# Side-chain swaps in a minibinder for ribonuclease P protein component 2

The target was ribonuclease P protein component 2 from the DPANN group of archaea. All structures and binding outcomes described here came from computation rather than experiment.

Target sequence: MKRLLPSLKEKKRYLAFEIVSDDKFNKSDIANVINKEALKFMGTLDYGKAGVRIINANKNKGIIRVNNKFVNHLKTSLILITNIKNKNVIFKTVKVSGILNKLKEAK

Starting design: SEEEEEEIEEEQLEEALLALGVSKEQARSFISEMKEKLEKMSKKYPKRLLKRLQQEMSGEHDRVLEAMVRYMRVLLRKKQ

Here is the predicted structure of the unmutated complex.
């Protein structure tokens, strides 16, 4: 099964984000708006390939795992998230890394 | 003219989105949604978003961000 080695080619990236807002949001609400906007921008097929997975999302900060080929698609989709629960928000991409531990050091 | 400037920057944004790999329909839908959301925001929020995008902008792999910043500048100028 030579295709099993593609794990080296199916590289994941981790995107650290921050939500700029006067309000704080829980993980469920943050995940919902991220997933909805990413799906809208990419469409069902590409969204499935992207493998968007919210690793954590608390207190207006979080980390998203995504297929390396779709990092920029994800970054782009986050820009259009302008509200959560009718509160104004701005998503900020803090850092993108292939190594999750490096994002835990980012502030 | 401002109309010509807007058309040029919108075209650049569409081309940047196409280079990202989305369809023409997805790119146009993104641009339409962006314009609609900018219209609905209070005046202070579009400028805050623009400032955030400028801080996030880097290198050539951020072509979409650069095109968005240029286009938003034109749109916000026209709003008075």
């Amino acid at each position: 099964m030579k295709r099993l080695l593609p794990s080296l080619k199916e590289k994941k990236r981790y995107l650290a984000f921050e939500i700029v807002s006067d309000d704080k949001f829980n993980k469920s609400d943050i995940a919902n708006v991220i997933n909805k906007e990413a799906l809208k921008f990419m469409g069902t097929l590409d969204y499935g390939k992207a493998g968007v997975r919210i690793i954590n999302a608390n207190k207006n900060k979080g980390i998203i795992r995504v297929n390396n080929k779709f990092v920029n698609h994800l970054k782009t989709s986050l820009i259009l998230i302008t509200n959560i629960k009718n509160k104004n928000v701005i998503f900020k991409t803090v850092k993108v890394s292939g190594i999750l531990n490096k994002l835990k050091e980012a502030k | 003219s401002e109309e010509e400037e807007e058309e040029i920057e919108e075209e650049q944004l569409e081309e940047a989105l196409l280079a990202l790999g989305v369809s023409k329909e997805q790119a146009r839908s993104f641009i339409s949604e962006m314009k609609e959301k900018l219209e609905k925001m209070s005046k202070k929020y579009p400028k805050r978003l623009l400032k955030r995008l400028q801080q996030e902008m880097s290198g050539e792999h951020d072509r979409v961000l650069e095109a968005m910043v240029r286009y938003m500048r034109v749109l916000l100028r026209k709003k008075q």

The 80-residue helical binder lay across a largely hydrophobic surface. At one end, its Leu17, Leu20, Val22 and Phe30 gathered around target Phe41. In the middle, binder Phe30 and Met34 met target Leu80, while binder Leu53 and Met68 met target Ile79. The binder's third helix also ran along target residues 88 to 93, a loop leading into a strand. Below, residues belong to the binder unless marked as the target's.

## 1. Leu20, Phe30 and Tyr45

The first variant had phenylalanine in place of Leu20, tryptophan in place of Phe30 and leucine in place of Tyr45. Leu20 had touched target Phe41, Asn72 and His73; Phe30, target Phe41, Thr76 and Leu80; and Tyr45, target Asn88. The modelled interaction got far weaker than in the starting design, and no reliable pose emerged. Larger rings may have crowded target Phe41, but the swaps could not be judged separately.

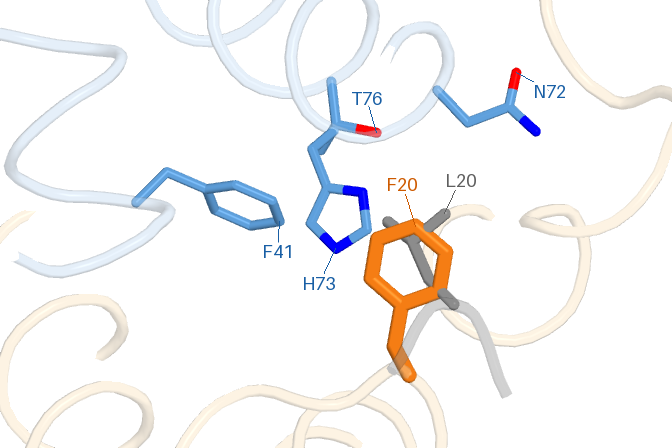
Phenylalanine (orange) in place of Leu20 (gray), with target Phe41, Asn72, His73 and Thr76 in blue. These views use one predicted model apiece and draw its polar contacts as dashes; the discussion ignores those that don't recur across predictions.

## 2. Leu49

Methionine went in place of Leu49, which rested against target Ile90 from the third helix. The swap was computed to be about neutral and was not kept. Methionine touched target Ile79 instead, apparently trading one hydrophobic contact for another of similar worth.

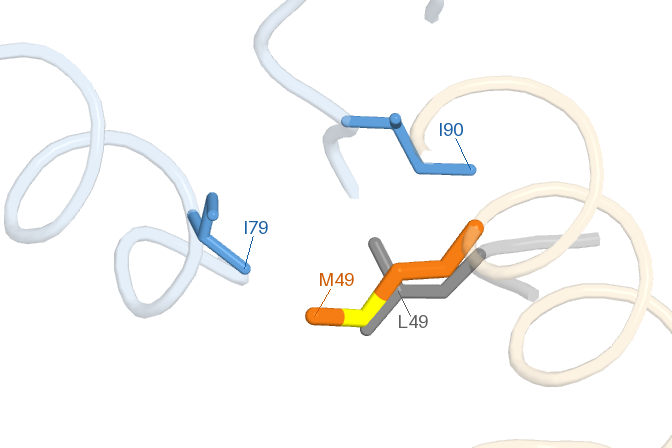
Methionine in place of Leu49, with target Ile79 and Ile90.

## 3. Val22, Gln26 and Leu53

Next came glutamate in place of Val22, isoleucine in place of Gln26 and phenylalanine in place of Leu53. Val22 had touched target Phe41, Gln26 had hydrogen-bonded to the backbone of target Met42, and Leu53 had met target Ile79. The combination was computed to be strongly unfavorable, and the binder could not be placed with confidence. A charge beside an aromatic ring, a lost hydrogen bond or added bulk could each have contributed.

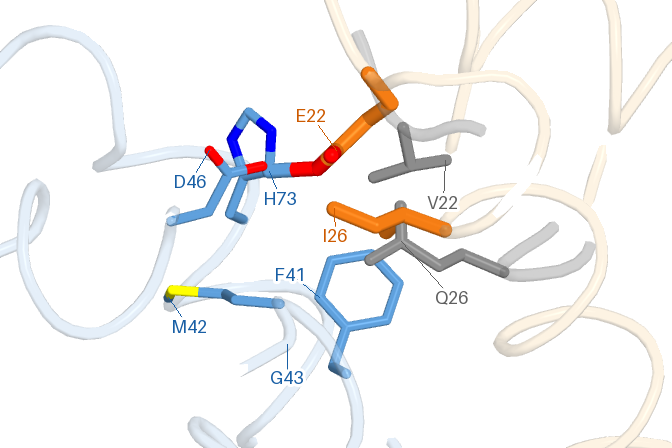
Glutamate in place of Val22 and isoleucine in place of Gln26, with target Phe41, Met42, Gly43, Asp46 and His73.

## 4. Glu33

This variant put arginine in place of Glu33 in the second helix. The glutamate had touched target Leu80 and formed a salt bridge with target Lys40, while lying close to target Glu37. The modelled interaction got stronger, and this became the running best. Arginine formed a salt bridge with target Glu37 and still lay against target Lys40 and Leu80. Of the two charged neighbors, the acid seemed the better partner, perhaps because arginine's long chain could reach it while covering the leucine.

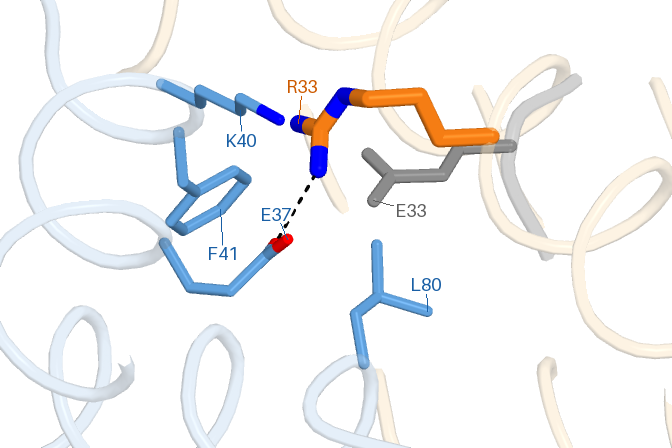
Arginine in place of Glu33, with target Glu37, Lys40, Phe41 and Leu80.

## 5. Arg52

With Arg33 retained, valine went in place of Arg52, which had lain against target Ile90 and Lys92. The swap was computed to be favorable and joined the running best. Valine kept both contacts, Gln55 gained a hydrogen bond to target Lys92, and Tyr45 reached target Thr82. Removing a positive charge beside the lysine, while preserving hydrophobic packing, probably helped.

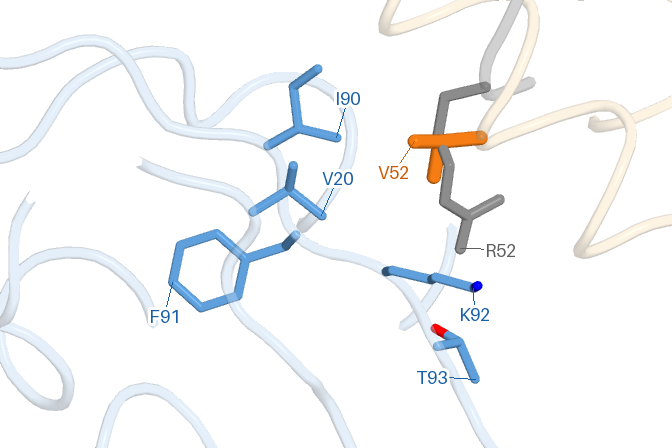
Valine in place of Arg52, with target Val20 and Ile90 through Thr93.

## 6. Val22, Met34 and Lys37

The swaps were isoleucine in place of Val22, arginine in place of Met34 and histidine in place of Lys37. Val22 had touched target Phe41 and Met34 target Leu80, while Lys37 had met target Thr82 and hydrogen-bonded to the backbone of target Leu80. The modelled interaction became far weaker, with no dependable pose. A charge against the leucine or the loss of lysine's reach might have been responsible, though neither was tested alone.

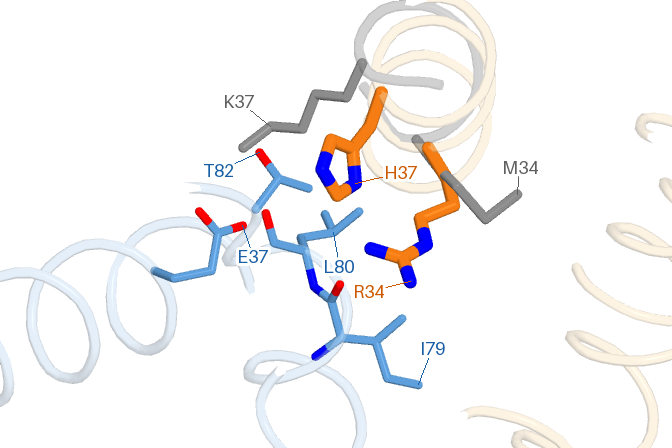
Histidine in place of Lys37 and arginine in place of Met34, laid onto the earlier pose, with target Glu37, Ile79, Leu80 and Thr82.

## 7. Lys24

Arginine was tried in place of Lys24, a second-helix residue with no consistent target contact. The modelled interaction stayed about the same, and lysine was retained. Arginine found no partner either, as might be expected of a charge-preserving swap away from the interface.

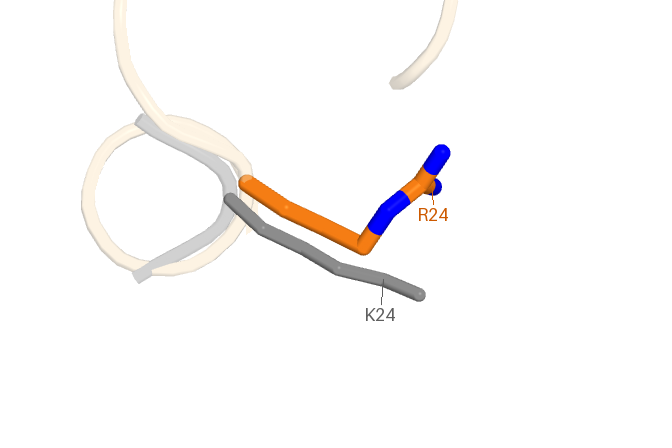
Arginine in place of Lys24, with no target residue near enough to draw.

## 8. Val64

In the fourth helix, alanine went in place of Val64, which only grazed target Thr76. This was computed to be unfavorable. Alanine grazed the same residue, so the contacts did not explain the loss; valine may have supported the binder's own packing.

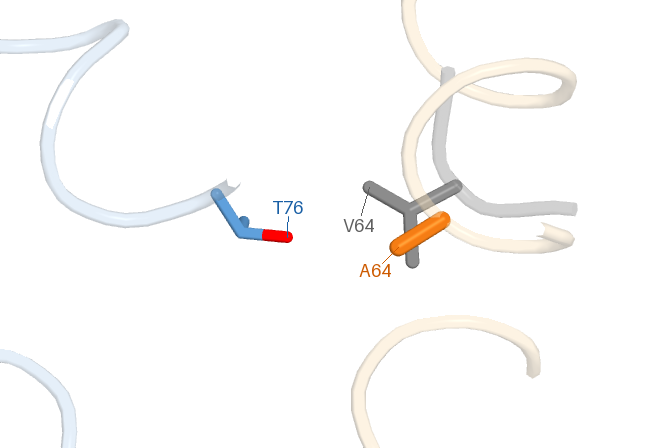
Alanine in place of Val64, with target Thr76.

## 9. Glu56

This variant carried isoleucine in place of Glu56, which had lain against target Lys92 and Thr93 and hydrogen-bonded to the latter's backbone. The modelled interaction got much weaker. Isoleucine made no lasting contact, and although Leu65 reached target Ile79, Tyr45 lost its hold on target Thr82, Val89 and Ile90. Glutamate likely helped align the third helix along the strand, which a branched, nonpolar side chain could not do.

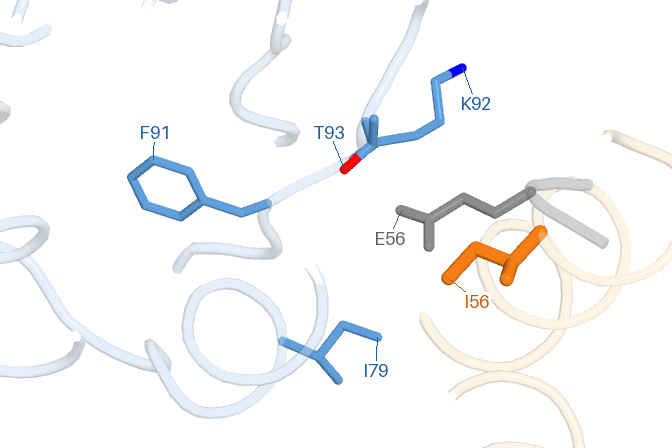
Isoleucine in place of Glu56, with target Ile79, Phe91, Lys92 and Thr93.

## 10. Tyr45, Gln55 and Glu56

The third helix received phenylalanine in place of Tyr45, glutamate in place of Gln55 and isoleucine in place of Glu56. Tyr45 had touched target Thr82, Asn88 and Ile90 and hydrogen-bonded to the backbone of target Val89. Gln55 and Glu56 had hydrogen-bonded to target Lys92 and Thr93, respectively. Together the swaps were computed to be highly unfavorable. Glu55 formed a salt bridge with target Lys92, but Phe45 kept only target Asn88 and Ile56 had no steady partner. Since Ile56 alone had been so costly, it was the likeliest cause.

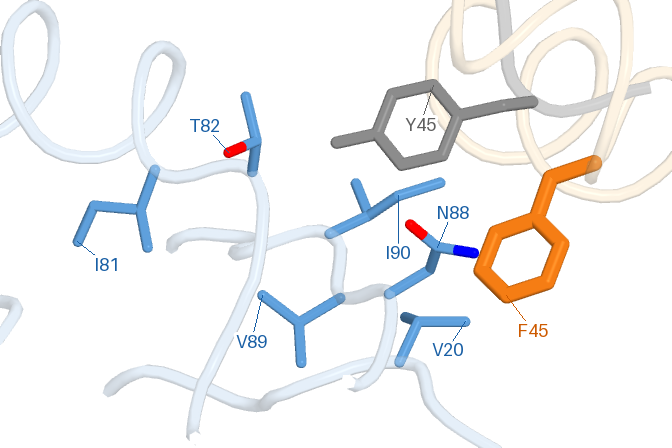
Phenylalanine in place of Tyr45, with target Thr82, Asn88, Val89 and Ile90 among its neighbors.

## 11. Tyr45

Phenylalanine in place of Tyr45 was then tried alone, removing the hydroxyl that bonded to the backbone of target Val89. The modelled interaction was essentially unchanged, and tyrosine stayed. The new ring lay against target Thr82, Asn88, Val89 and Ile90, suggesting that packing mattered more here than the hydrogen bond.

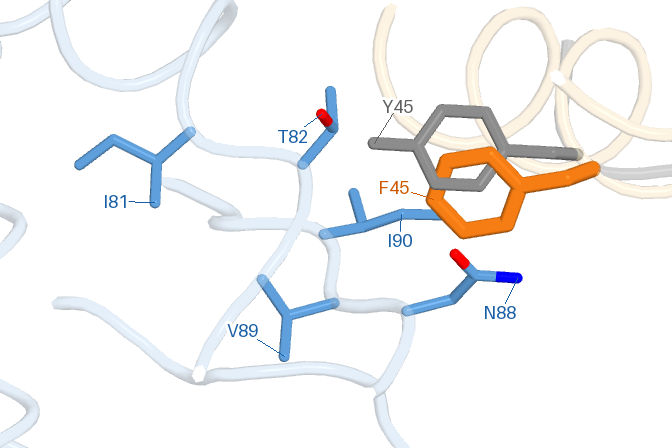
Phenylalanine in place of Tyr45, with target Ile81, Thr82, Asn88, Val89 and Ile90.

## 12. Val22

Alanine went in place of Val22, the loop residue resting on target Phe41. The modelled interaction got weaker. Alanine still touched the ring, but its single methyl group presumably covered less of it.

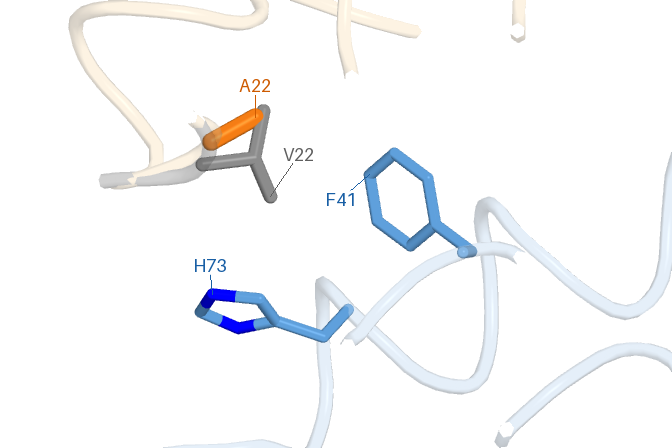
Alanine in place of Val22, with target Phe41 and His73.

## 13. Arg48

This variant had leucine in place of Arg48, which leaned on target Ile90. It was computed to make little difference and was set aside. Leucine kept that contact, although Tyr45 lost its contacts with target Thr82, Val89 and Ile90. Position 48 seemed not to need a charge.

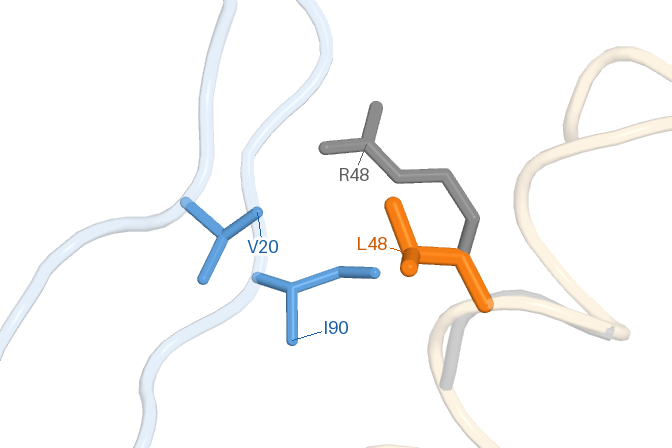
Leucine in place of Arg48, with target Val20 and Ile90.

## 14. Ile31, Glu39 and Gln55

Threonine in place of Ile31 and lysine in place of Glu39 accompanied glutamate in place of Gln55. Only Gln55 had a steady contact, its hydrogen bond to target Lys92. The modelled interaction held about level, leaving the running best as it was. Glu55 formed a salt bridge with that lysine, while the other two remained out of contact. Either the bridge added little or the accompanying swaps offset it.

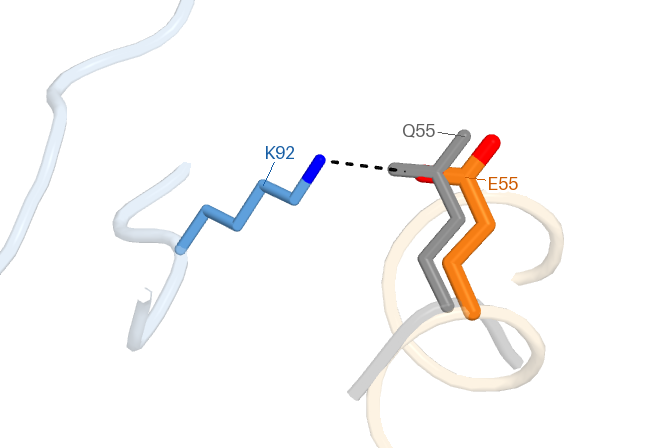
Glutamate in place of Gln55, with target Lys92.

## 15. Gln55, His61 and Leu75

Glutamate in place of Gln55 returned, now with proline in place of His61 in a loop and methionine in place of Leu75 in the fourth helix. Again only Gln55 had a regular partner, target Lys92. This set was computed to be favorable, and all three swaps entered the running best. Glu55 both packed against the lysine and formed a salt bridge with it, while Pro61 and Met75 made no consistent contact. A snugger charge pair or a stiffer loop might have helped, but no single swap could be credited.

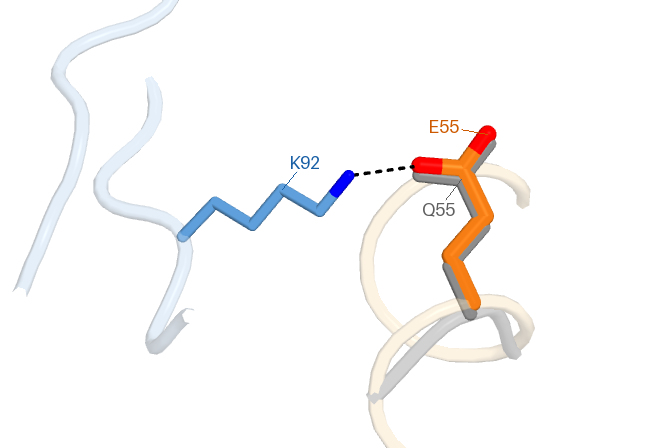
Glutamate in place of Gln55, beside target Lys92.

## 16. Tyr45, Val52 and Leu53

This variant combined phenylalanine in place of Tyr45, threonine in place of Val52 and valine in place of Leu53. Tyr45 had contacted target Thr82 and Asn88 through Ile90; Val52, target Ile90 and Lys92; and Leu53, target Ile79. The modelled interaction weakened. All three positions kept their neighbors and hydrogen bonds appeared elsewhere, but the tyrosine's bond was gone and Val64 left target Thr76. With Phe45 previously neutral alone, the more polar Thr52 or shorter Val53 seemed the likelier cause.

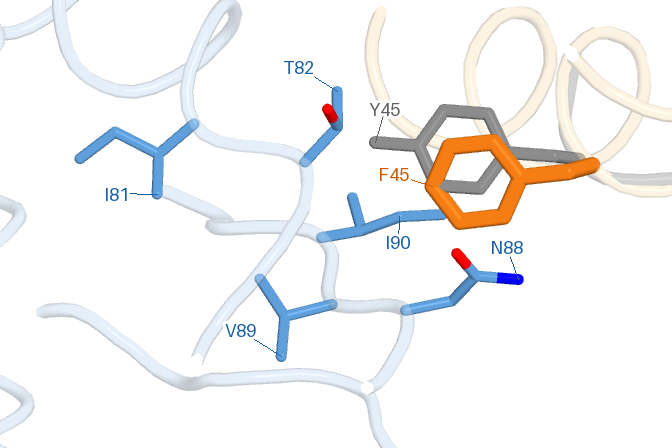
Phenylalanine in place of Tyr45, among target Ile81, Thr82, Asn88, Val89 and Ile90.

## 17. Tyr45, Leu53 and Glu56

Phenylalanine in place of Tyr45 and valine in place of Leu53 now came with isoleucine in place of Glu56. The old residues had touched, in turn, the target's Asn88 region, its Ile79, and its Lys92 and Thr93. The result was computed to be very unfavorable. Phe45 and Val53 had no steady contacts, Ile56 met target Asn72 and Lys75 instead, and Asp62 lost its salt bridge to target Lys75. The third helix appeared to have shifted off the strand.

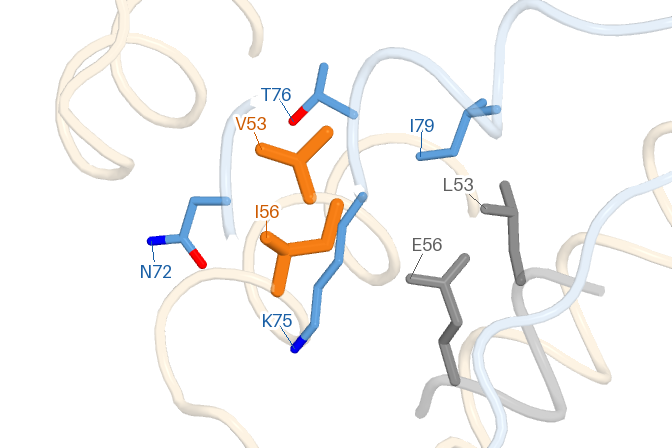
Isoleucine in place of Glu56 and valine in place of Leu53, with the old binder laid onto the new pose beside target Asn72, Lys75, Thr76 and Ile79.

## 18. Glu56

Isoleucine in place of Glu56 was tried alone on the running best, where glutamate lay against target Lys92 and Thr93. The modelled interaction got far weaker. Isoleucine merely brushed target Ile79, Tyr45 lost target Thr82 and Val89, and Arg48 lost target Ile90. Glu56 had shown no backbone hydrogen bond in this background, so its value probably also lay in its reach and its charge near the lysine.

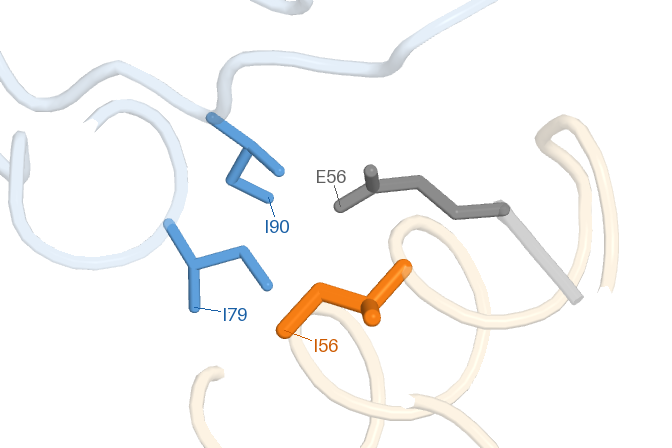
Isoleucine in place of Glu56, with the old binder laid onto the new pose beside target Ile79 and Ile90.

## 19. Leu20

Threonine went in place of Leu20, which had nestled against target Phe41, Asn72 and His73 from the first helix. The swap was computed to be strongly unfavorable. Threonine made no lasting contact, Val22 came off target Phe41, and even distant Tyr45 lost contacts. A short, polar side chain apparently could not keep this end of the binder seated.

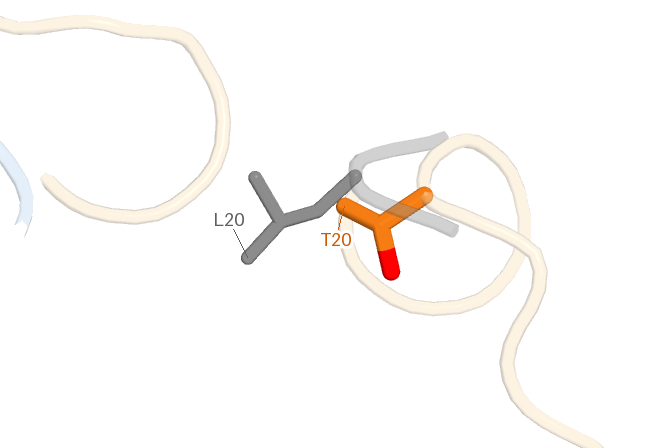
Threonine in place of Leu20, with the old binder laid onto the new pose and no target residue near enough to draw.

## The best design and what the target favored

The best design overall was variant 15, with a modelled interaction far stronger than at the start. It carried Arg33, Val52, Glu55, Pro61 and Met75.

Final design: SEEEEEEIEEEQLEEALLALGVSKEQARSFISRMKEKLEKMSKKYPKRLLKVLQEEMSGEPDRVLEAMVRYMRVMLRKKQ

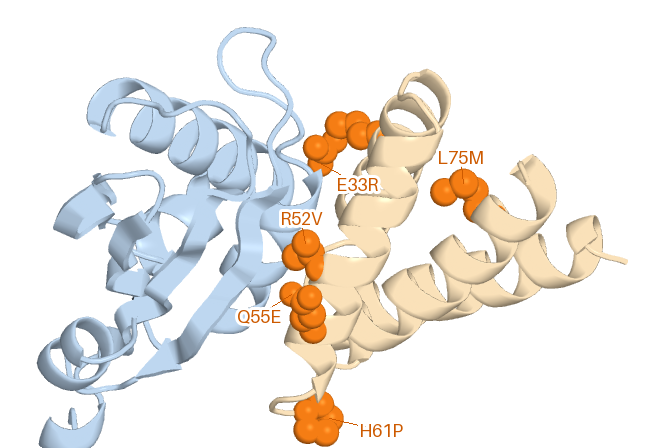
The final complex, with the target pale blue, the binder pale orange and the side chains that differ from the start as orange spheres.

The predictions favored full hydrophobic cover of target Phe41, with leucine at position 20 and valine at 22. Phe30, Met34, Leu53 and Met68 extended that cover over target Ile79 and Leu80, although none was changed alone. Around this patch, they favored arginine at 33 facing target Glu37, a small nonpolar residue rather than arginine at 52, and glutamate at 56 beside target Lys92 and Thr93. Glutamate at 55 paired with the same lysine, but its own benefit remained uncertain. Position 45 accepted either tyrosine or phenylalanine, 48 tolerated leucine and 49 tolerated methionine.

The predictions argued against shrinking Leu20, Val22 or Val64, and especially against isoleucine at 56. They also disfavored the combinations that brought charges or larger rings onto the target's hydrophobic patch.